User: A phenylalanine lies among the aliphatic and acidic side chains of a mostly helical site on Nematocida pre-rRNA-processing protein TSR2. How does this antibody Fv meet it?

Target: MLGVDASSKLFFTAIMGWEPITDMIEEGLAPEEIDVISASISDTLSEFGRINKTDSIVLDLEDFLHSVFEEYGVSVSDELLSELVELVMKIHNTKNKNRE

Starting Fv: VH: EVKLVESGGGLVQPGGSLTLSCATSGFTFSNYGMYWVRQTPEKRLEWVAYIYRDSSRTYYSDAVKGRFTISRDNAKNTLFLQMSRLKSEDTAVYYCARVQHFYIDYWGQGTSVTVSS VL: DVVMTQTPLSLPVSLGDQASISCRSSQSLLPFSSFFPPHWYLQKPGQSPKLLIYKVSNRASGVPDRFSGSGSGTDFTLKISRVEAEDLGVYFCSQIGLRQRVTFGGGTKLEIK

Modelled complex:
């Protein structure tokens, strides 16, 4: 079982509140798969401190989310995808703003 | 019944070109991403190319990038692989394969390509 | 690049034996790897590969329950509880990863000793 933690739950909530997700669920994206997406983000980002928009891991996150969501239906504009990526970054960076 | 039938294989000289086709039936072709995968004479399976359901993105293995082009005609339920500048290393049985959300669930019977002088 | 290592390369068995095939993946070193579980395919003599097990442990339609898959992290196993003649062939593990890149293991030939 992949790490299901507080960060993973926040990422799940962010994805579930993201406007295009309803169409993808209608096309067959199950909530269990969204759990796995969220856990994979948490697991990967846990290896990083604060991340900036120019970091290569953010490009990988964009590619990951695009790849996953394209398999489940409606084409997602770059702008909508960027909104989700920025929210994920904000959640992660808020958790990691503490102690040096 | 899901069917994938490759055709267009044959013997070709190095530097030559060949176009493979995959006729599909028994499912709504436009709902699925598709792969070309090849099996070498040593029986190893190697990824060749991938195309999204709507052709919006294509991906290629490093071995074929710049030489091969994957395409599809959703109106005709047909997948294609255009191969150019063929090398002896491209000798293989070529399969088309249907993708079900990050796994291959059906394979065709394959078409043989031999690149030899 | 992801490497999938299968062991053994050749597995001679008697009919009725239990068989076990291992697959180890380097994909856990890549970003978002936990989203992309491995799958198993069987290629019977003279045939194309066919899906056997998807997402670690789910049997494809028509696959008998003597086949089971398990594993986590980097290590995955396919077991056949009682080998039958129709089970003979080459078994491949596989993963699809980021940007739809797919990798296959080198194969395990199940054959009668």
């Amino acid at each position: 079982m992949l790490g299901v933690d507080a960060s993973s739950k926040l990422f799940f909530t962010a994805i579930m509140g993201w406007e295009p997700i309803t169409d993808m669920i209608e096309e067959g994206l199950a909530p269990e798969e969204i759990d796995v997406i969220s856990a994979s983000i948490s697991d990967t980002l846990s290896e990083f401190g604060r991340i900036n928009k120019t970091d290569s891991i953010v490009l990988d996150l964009e590619d990951f989310l695009h790849s996953v969501f394209e398999e489940y239906g409606v084409s997602v504009s770059d702008e909508l995808l960027s909104e989700l990526v920025e929210l994920v970054m904000k959640i992660h960076n808020t958790k990691n703003k503490n102690r040096e | 019944e899901v069917k994938l039938v490759e055709s267009g294989g044959g013997l070709v000289q190095p530097g030559g070109s060949l176009t493979l086709s995959c006729a599909t039936s028994g499912f709504t072709f436009s709902n699925y991403g598709m792969y070309w995968v090849r099996q070498t004479p040593e029986k190893r399976l190697e990824w060749v190319a991938y195309i999204y359901r709507d052709s919006s993105r294509t991906y290629y293995s490093d071995a074929v990038k710049g030489r091969f082009t994957i395409s599809r005609d959703n109106a005709k339920n047909t997948l294609f692989l255009q191969m150019s500048r063929l090398k002896s290393e491209d000798t293989a049985v070529y399969y088309c394969a249907r993708v079900q959300h990050f796994y291959i669930d059906y394979w065709g019977q394959g078409t043989s390509v031999t690149v030899s002088s | 690049d992801v490497v999938m290592t299968q062991t053994p390369l050749s597995l001679p068995v008697s009919l009725g034996d239990q068989a076990s095939i291992s697959c180890r993946s380097s994909q856990s070193l890549l970003p978002f790897s936990s989203f992309f579980p491995p799958h198993w395919y069987l290629q019977k003599p003279g045939q194309s590969p066919k899906l056997l097990i998807y997402k670690v442990s789910n049997r494809a339609s028509g696959v008998p329950d003597r086949f089971s898959g398990s594993g986590s992290g980097t290590d995955f196993t396919l077991k056949i509880s009682r080998v039958e003649a129709e089970d003979l062939g080459v078994y491949f593990c596989s993963q699809i990863g980021l940007r739809q890149r797919v990798t296959f293991g080198g194969g395990t030939k199940l054959e009668i000793k």

Expert: Numbering each chain sequentially, that residue is target Phe64. Light chain (LC) Phe32, Phe35, Phe36 and Leu98 surround it, while LC Arg99 pairs with target Asp60 and Asp63. The heavy chain (HC) covers the area around target Glu70 and Glu71. All structures and binding effects here are computed estimates, untested by experiment.

User: Does LC Phe32Trp + Phe35Ala give better affinity than the start?

Expert: No, predicted affinity is far poorer, with no reliable pose. LC Phe32 lies against target Ile41, Leu61 and Phe64, and LC Phe35 against target Val36, Ile37, Phe64 and Val68. Tryptophan may crowd one patch while alanine leaves the other uncovered.

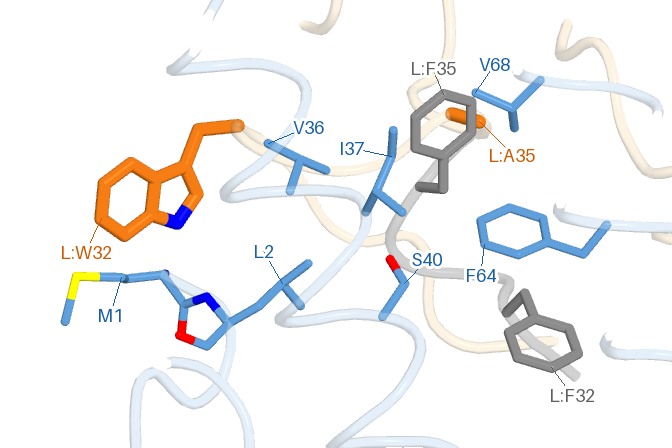
LC Phe32Trp + Phe35Ala on the earlier pose, with old side chains gray, new ones orange and target residues, including Ile37 and Phe64, blue. Here and below, any dashes link polar atoms that lie close in one sampled model; only those that persist from model to model count as bonds in the text.

User: Is HC Tyr50Phe worth synthesizing for tighter binding?

Expert: Likely yes: predicted binding improves, making this the running best. Removing the hydroxyl costs a hydrogen bond to target Glu71, but HC Tyr52 now meets target Ser67, and HC Arg53 and Asp54 hydrogen-bond to the target's Glu70 backbone and Ser75, respectively. The loop may settle better without that hydroxyl.

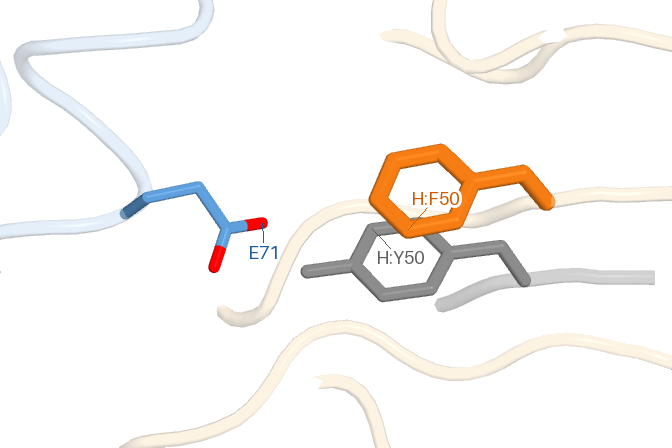
HC Tyr50Phe beside target Glu71.

User: Any binding benefit from HC Phe102Ser + LC Ser34Arg?

Expert: None, it's a predicted liability. LC Arg34 trades hydrogen bonds with target Ser40 and Asp43 for an Asp43 salt bridge and contact with Ala39. HC Ser102 gives up ring packing against target Ser67, Val68 and Glu71, and HC His101 loses a hydrogen bond. Those losses may outweigh the new charge pair.

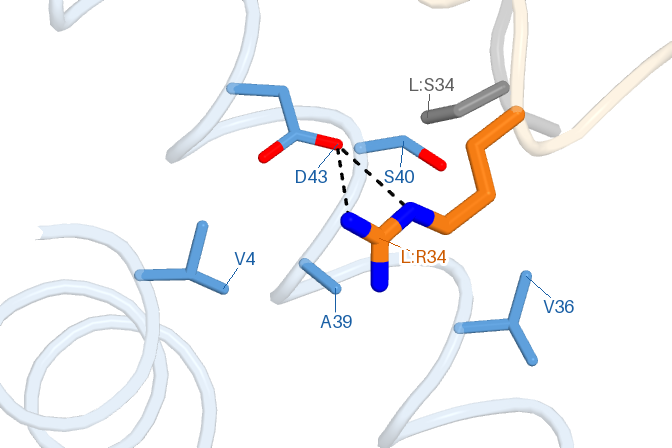
LC Ser34Arg near target Ala39, Ser40 and Asp43.

User: Does HC Phe102Val + LC Pro31Lys beat the running best on affinity?

Expert: No, modelled affinity is far poorer, and the placement is uncertain. Valine has less reach toward target Val68 than the ring, while lysine replaces a rigid proline against target Ile57 with a flexible, charged chain. Either could be responsible.

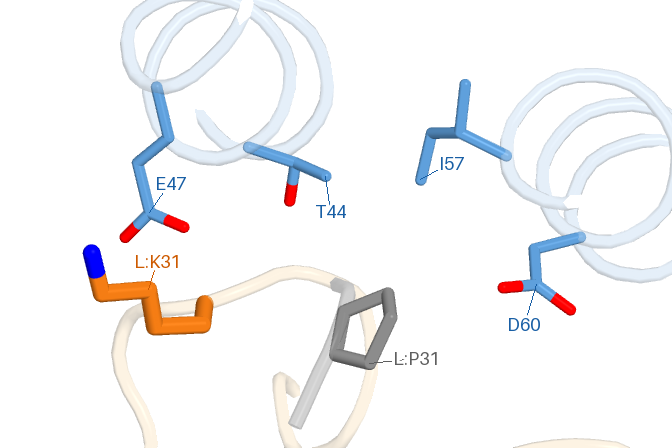
LC Pro31Lys on the earlier pose, near target Ile57 and Asp60.

User: Is LC Phe36Gly + Arg99Met worth making?

Expert: No, it's expected to bind far worse, and no dependable complex emerges. Glycine removes a ring from target Phe64, and neutral methionine cannot keep the salt bridges to target Asp60 and Asp63.

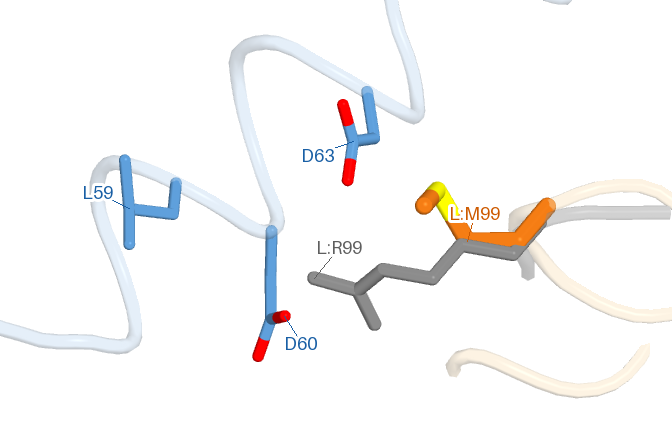
LC Arg99Met on the earlier pose, near target Asp60 and Asp63.

User: Any gain from HC Tyr52Leu + LC Leu98Trp?

Expert: None, the predicted loss is large and the new contacts are unresolved. HC Tyr52 lies along target His66, Ser67 and Glu70, which leucine may cover poorly. LC Leu98 fits against target Asp60, Asp63 and Phe64, where tryptophan may be too bulky.

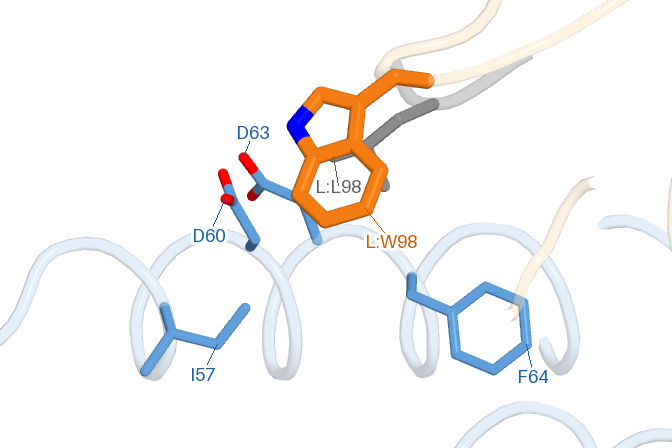
LC Leu98Trp on the earlier pose, near target Asp63 and Phe64.

User: Does LC Phe35Leu + Arg99Asn improve affinity?

Expert: No, computed affinity falls sharply, without a trustworthy pose. Leucine stays hydrophobic but may underfill the space by target Ile37 and Phe64. Asparagine lacks arginine's charge and reach toward target Asp60 and Asp63.

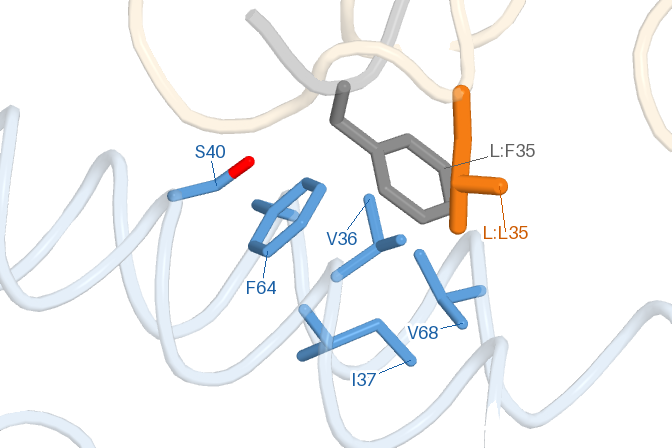
LC Phe35Leu near target Ile37, Phe64 and Val68.

User: Would HC Tyr52Arg + LC Arg99Tyr merit synthesis?

Expert: No, this design is predicted to bind worse. HC Arg52 hydrogen-bonds to target His66 but loses the ring's packing, and HC Asp54 releases target Ser75. LC Tyr99 hydrogen-bonds with target Asp60 and Asp63, perhaps a poor substitute for salt bridges.

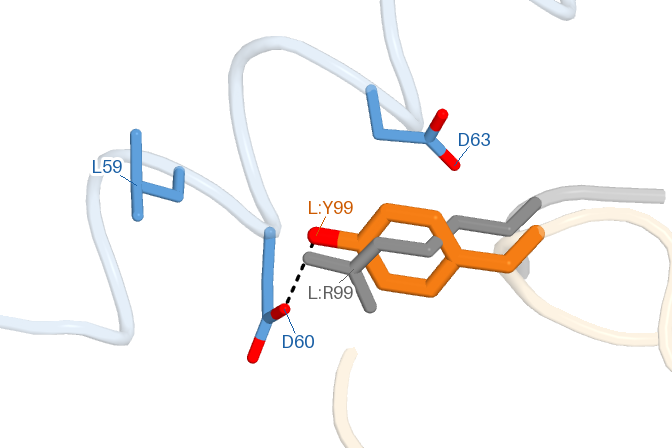
LC Arg99Tyr near target Asp60 and Asp63.

User: Any benefit from LC Ser34Ile + Phe35Lys?

Expert: None, it's a major predicted liability, with no clear docking position. Isoleucine lacks the hydroxyl for bonding to target Ser40 and Asp43, and lysine would probably bury a charge against target Ile37, Phe64 and Val68.

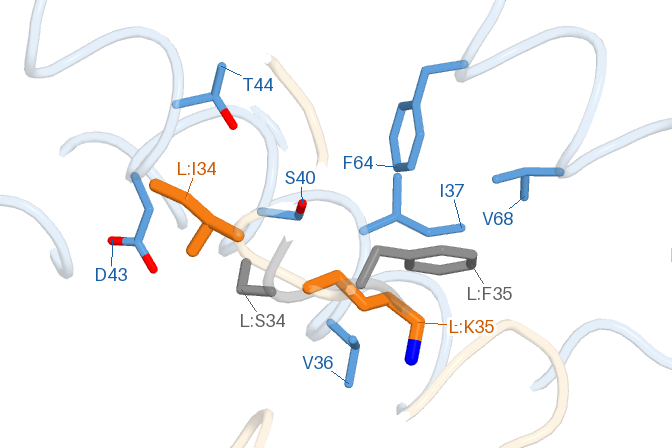
LC Ser34Ile + Phe35Lys near target Ser40, Asp43 and Phe64.

User: Does HC Asp54Asn raise affinity?

Expert: No, predicted affinity is about equal, so the edit isn't kept. Asparagine replaces a like-charge approach to target Glu70 with a hydrogen bond. Losing the bond to target Ser75, and that between LC Ser34 and target Asp43, may cancel the gain.

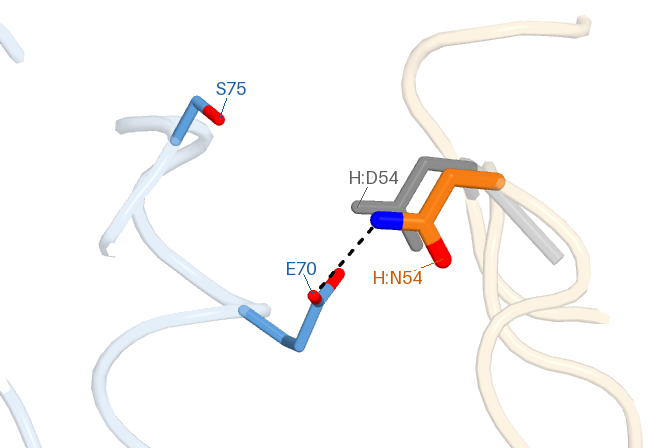
HC Asp54Asn near target Glu70 and Ser75.

User: Is HC Arg53Gly worth synthesizing?

Expert: Probably not; modelled binding looks unchanged, and the running best stands. Glycine drops a salt bridge to target Glu70 and hydrogen bonds to the target backbone at Glu70 and Gly73. The contacts don't explain why that costs so little.

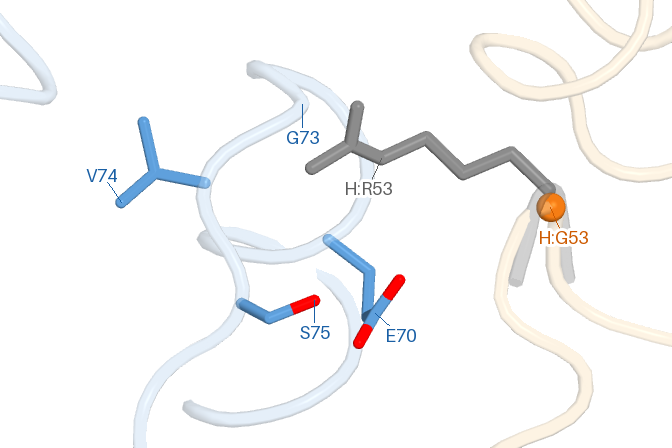
HC Arg53Gly near target Glu70 and Gly73.

User: Does binding benefit from HC Arg57Gly + LC Pro31Phe?

Expert: No, it's predicted to suffer badly, leaving the pose in doubt. Glycine removes a salt bridge to target Asp63 and packing against target His66. Phenylalanine may crowd target Ile57 or alter a loop shape that proline supports.

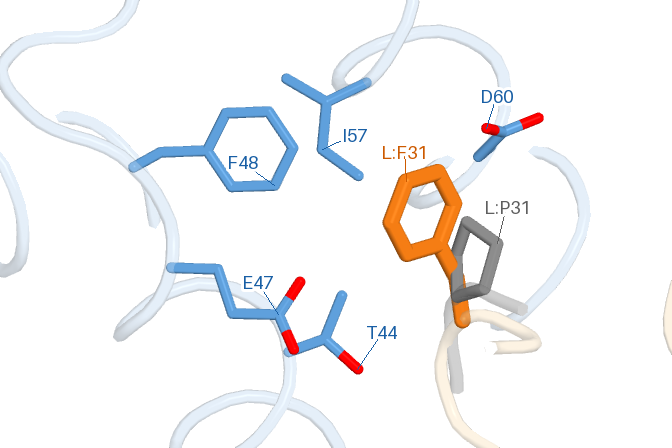
LC Pro31Phe near target Phe48, Ile57 and Asp60.

User: Does HC Tyr59Leu give better affinity?

Expert: No, computed affinity is far poorer. The tyrosine only grazes target Asp63, and leucine makes no lasting contact. However, HC Tyr52, Asp54 and Arg57 lose their respective contacts with target Ser67, Ser75 and Asp63, suggesting that the ring braces this loop.

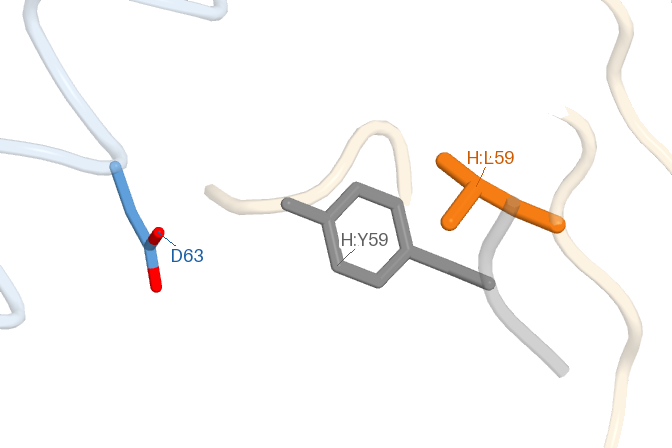
HC Tyr59Leu beside target Asp63.

User: Is LC Phe36Met + Leu98Ile a design worth making?

Expert: No, it's expected to bind far worse and cannot be placed reliably. Both original side chains press against target Phe64. Their replacements are also hydrophobic, so shape probably matters in at least one position.

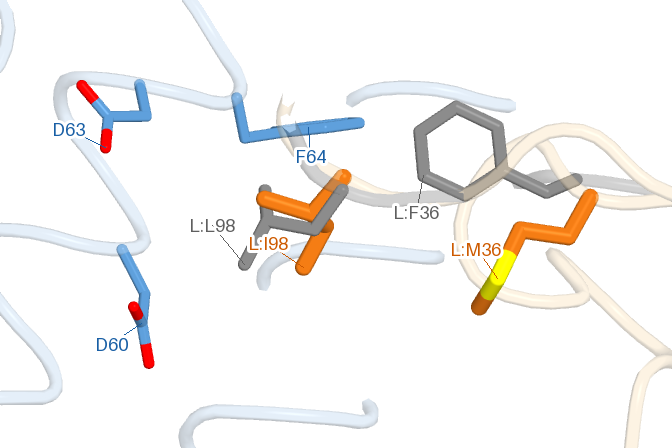
LC Phe36Met + Leu98Ile on the earlier pose, near target Phe64.

User: Any benefit from HC Val99Tyr + LC Gln100Lys?

Expert: Yes, a predicted benefit, and both join the running best. Valine hardly reaches target Glu71, whereas tyrosine rests against it and forms a hydrogen bond. LC Lys100, like glutamine, only skims target Ser67 and Glu71, though its charge may suit the acidic surface. Nearby contacts also shift: HC Tyr59 gains a hydrogen bond to target Asp63 as HC Arg57 loses its salt bridge there. Neither edit can be credited alone.

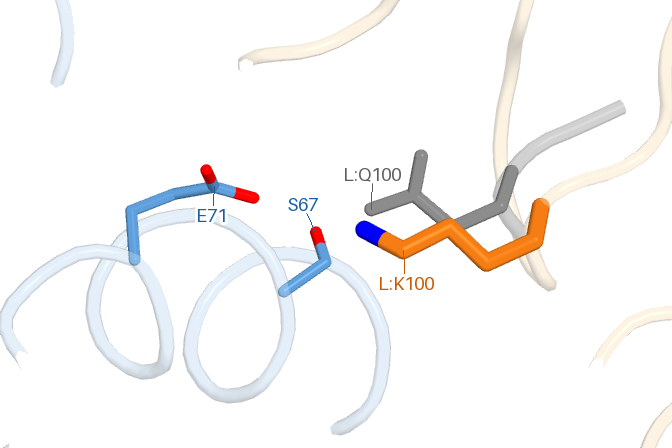
LC Gln100Lys near target Ser67 and Glu71.

User: Does HC Asn31Ser + Asp54Lys improve on that affinity?

Expert: Yes, predicted affinity is better, so this becomes the running best. HC position 31 makes no stable contact either way, and HC Lys54 merely brushes target Ser75, where aspartate by now holds nothing. HC Arg53 gains packing against target Glu70 and Glu71 and a bond to the Gly73 backbone, while HC Tyr99 loses its hydrogen bond. Reversing a charge near target acids plausibly helps, but that edit isn't isolated.

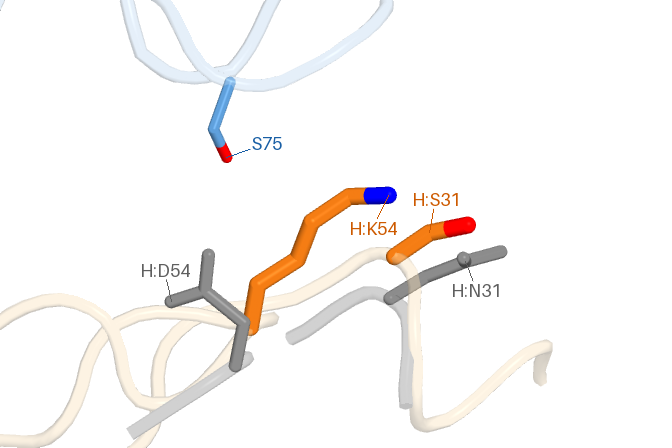
HC Asn31Ser + Asp54Lys with target Ser75.

User: Is LC Phe32Asn worth synthesizing?

Expert: No, predicted binding is far worse, with no credible pose. The ring spans target Ile41, Thr44, Asp60, Leu61 and Phe64, a largely nonpolar pocket that small, polar asparagine probably cannot fill.

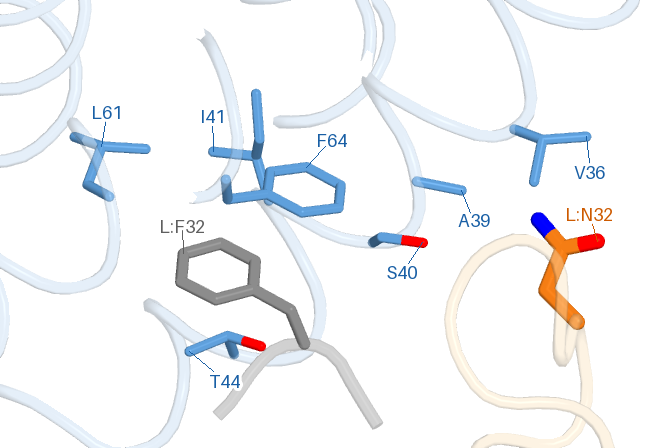
LC Phe32Asn on the earlier pose, near target Ile41, Leu61 and Phe64.

User: Any gain from HC Ser56Asp + LC Lys100Leu?

Expert: None, it's a large predicted liability, and the complex is poorly defined. The original residues only graze target His66 and Ser67, respectively, so direct contacts explain little. Both edits make the binder more negative, which may be unfavorable against this acidic site.

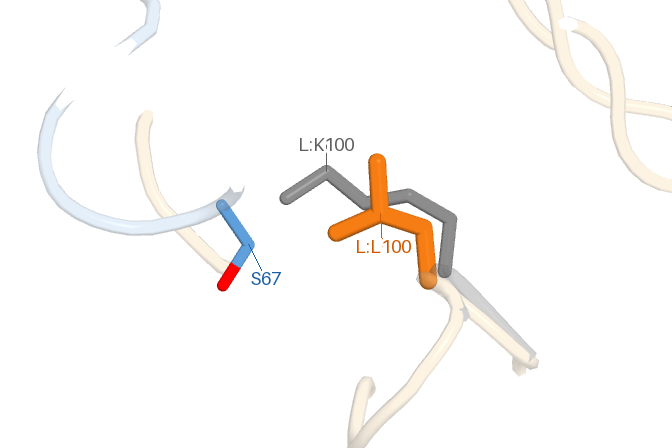
LC Lys100Leu on the earlier pose, near target Ser67.

User: Which design is best overall?

Expert: The one carrying HC Asn31Ser + Tyr50Phe + Asp54Lys + Val99Tyr and LC Gln100Lys, which is predicted to bind far better than the start and has a confidently modelled interface.

Final Fv: VH: EVKLVESGGGLVQPGGSLTLSCATSGFTFSSYGMYWVRQTPEKRLEWVAFIYRKSSRTYYSDAVKGRFTISRDNAKNTLFLQMSRLKSEDTAVYYCARYQHFYIDYWGQGTSVTVSS VL: DVVMTQTPLSLPVSLGDQASISCRSSQSLLPFSSFFPPHWYLQKPGQSPKLLIYKVSNRASGVPDRFSGSGSGTDFTLKISRVEAEDLGVYFCSQIGLRKRVTFGGGTKLEIK

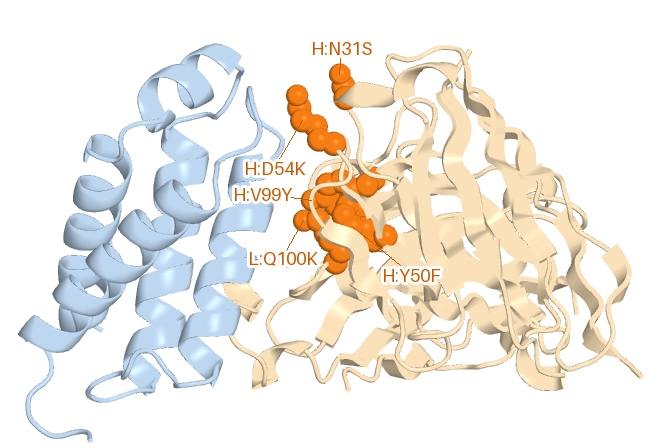
The final complex, with the target pale blue, the binder pale orange and side chains that differ from the start as orange spheres.

User: What does this target want from a binder?

Expert: The predictions favor a closely fitted hydrophobic cluster around target Phe64: phenyl rings at LC 32, 35 and 36 and leucine at LC 98, flanked by LC Pro31 and HC Phe102. Only LC Phe32 is edited alone, so support for the others comes from contacts and paired edits.

Around that core, they favor positive charge and hydrogen-bond donors. LC Arg99 meets target Asp60 and Asp63, HC Arg57 meets target Glu62 and Asp78, and HC His101 meets target Glu33 and Glu71. Lysines at HC 54 and LC 100 and tyrosine at HC 99 each arrive in a favorable pair of edits, while HC Arg53 looks dispensable in the one design lacking it. In the second HC loop, the predictions prefer phenylalanine at 50 and tyrosine at 59, and probably at 52.

They argue against shrinking, reshaping or charging the hydrophobic cluster, neutralizing LC Arg99, making the binding face more negative, or assuming that a residue with little target contact is free to change.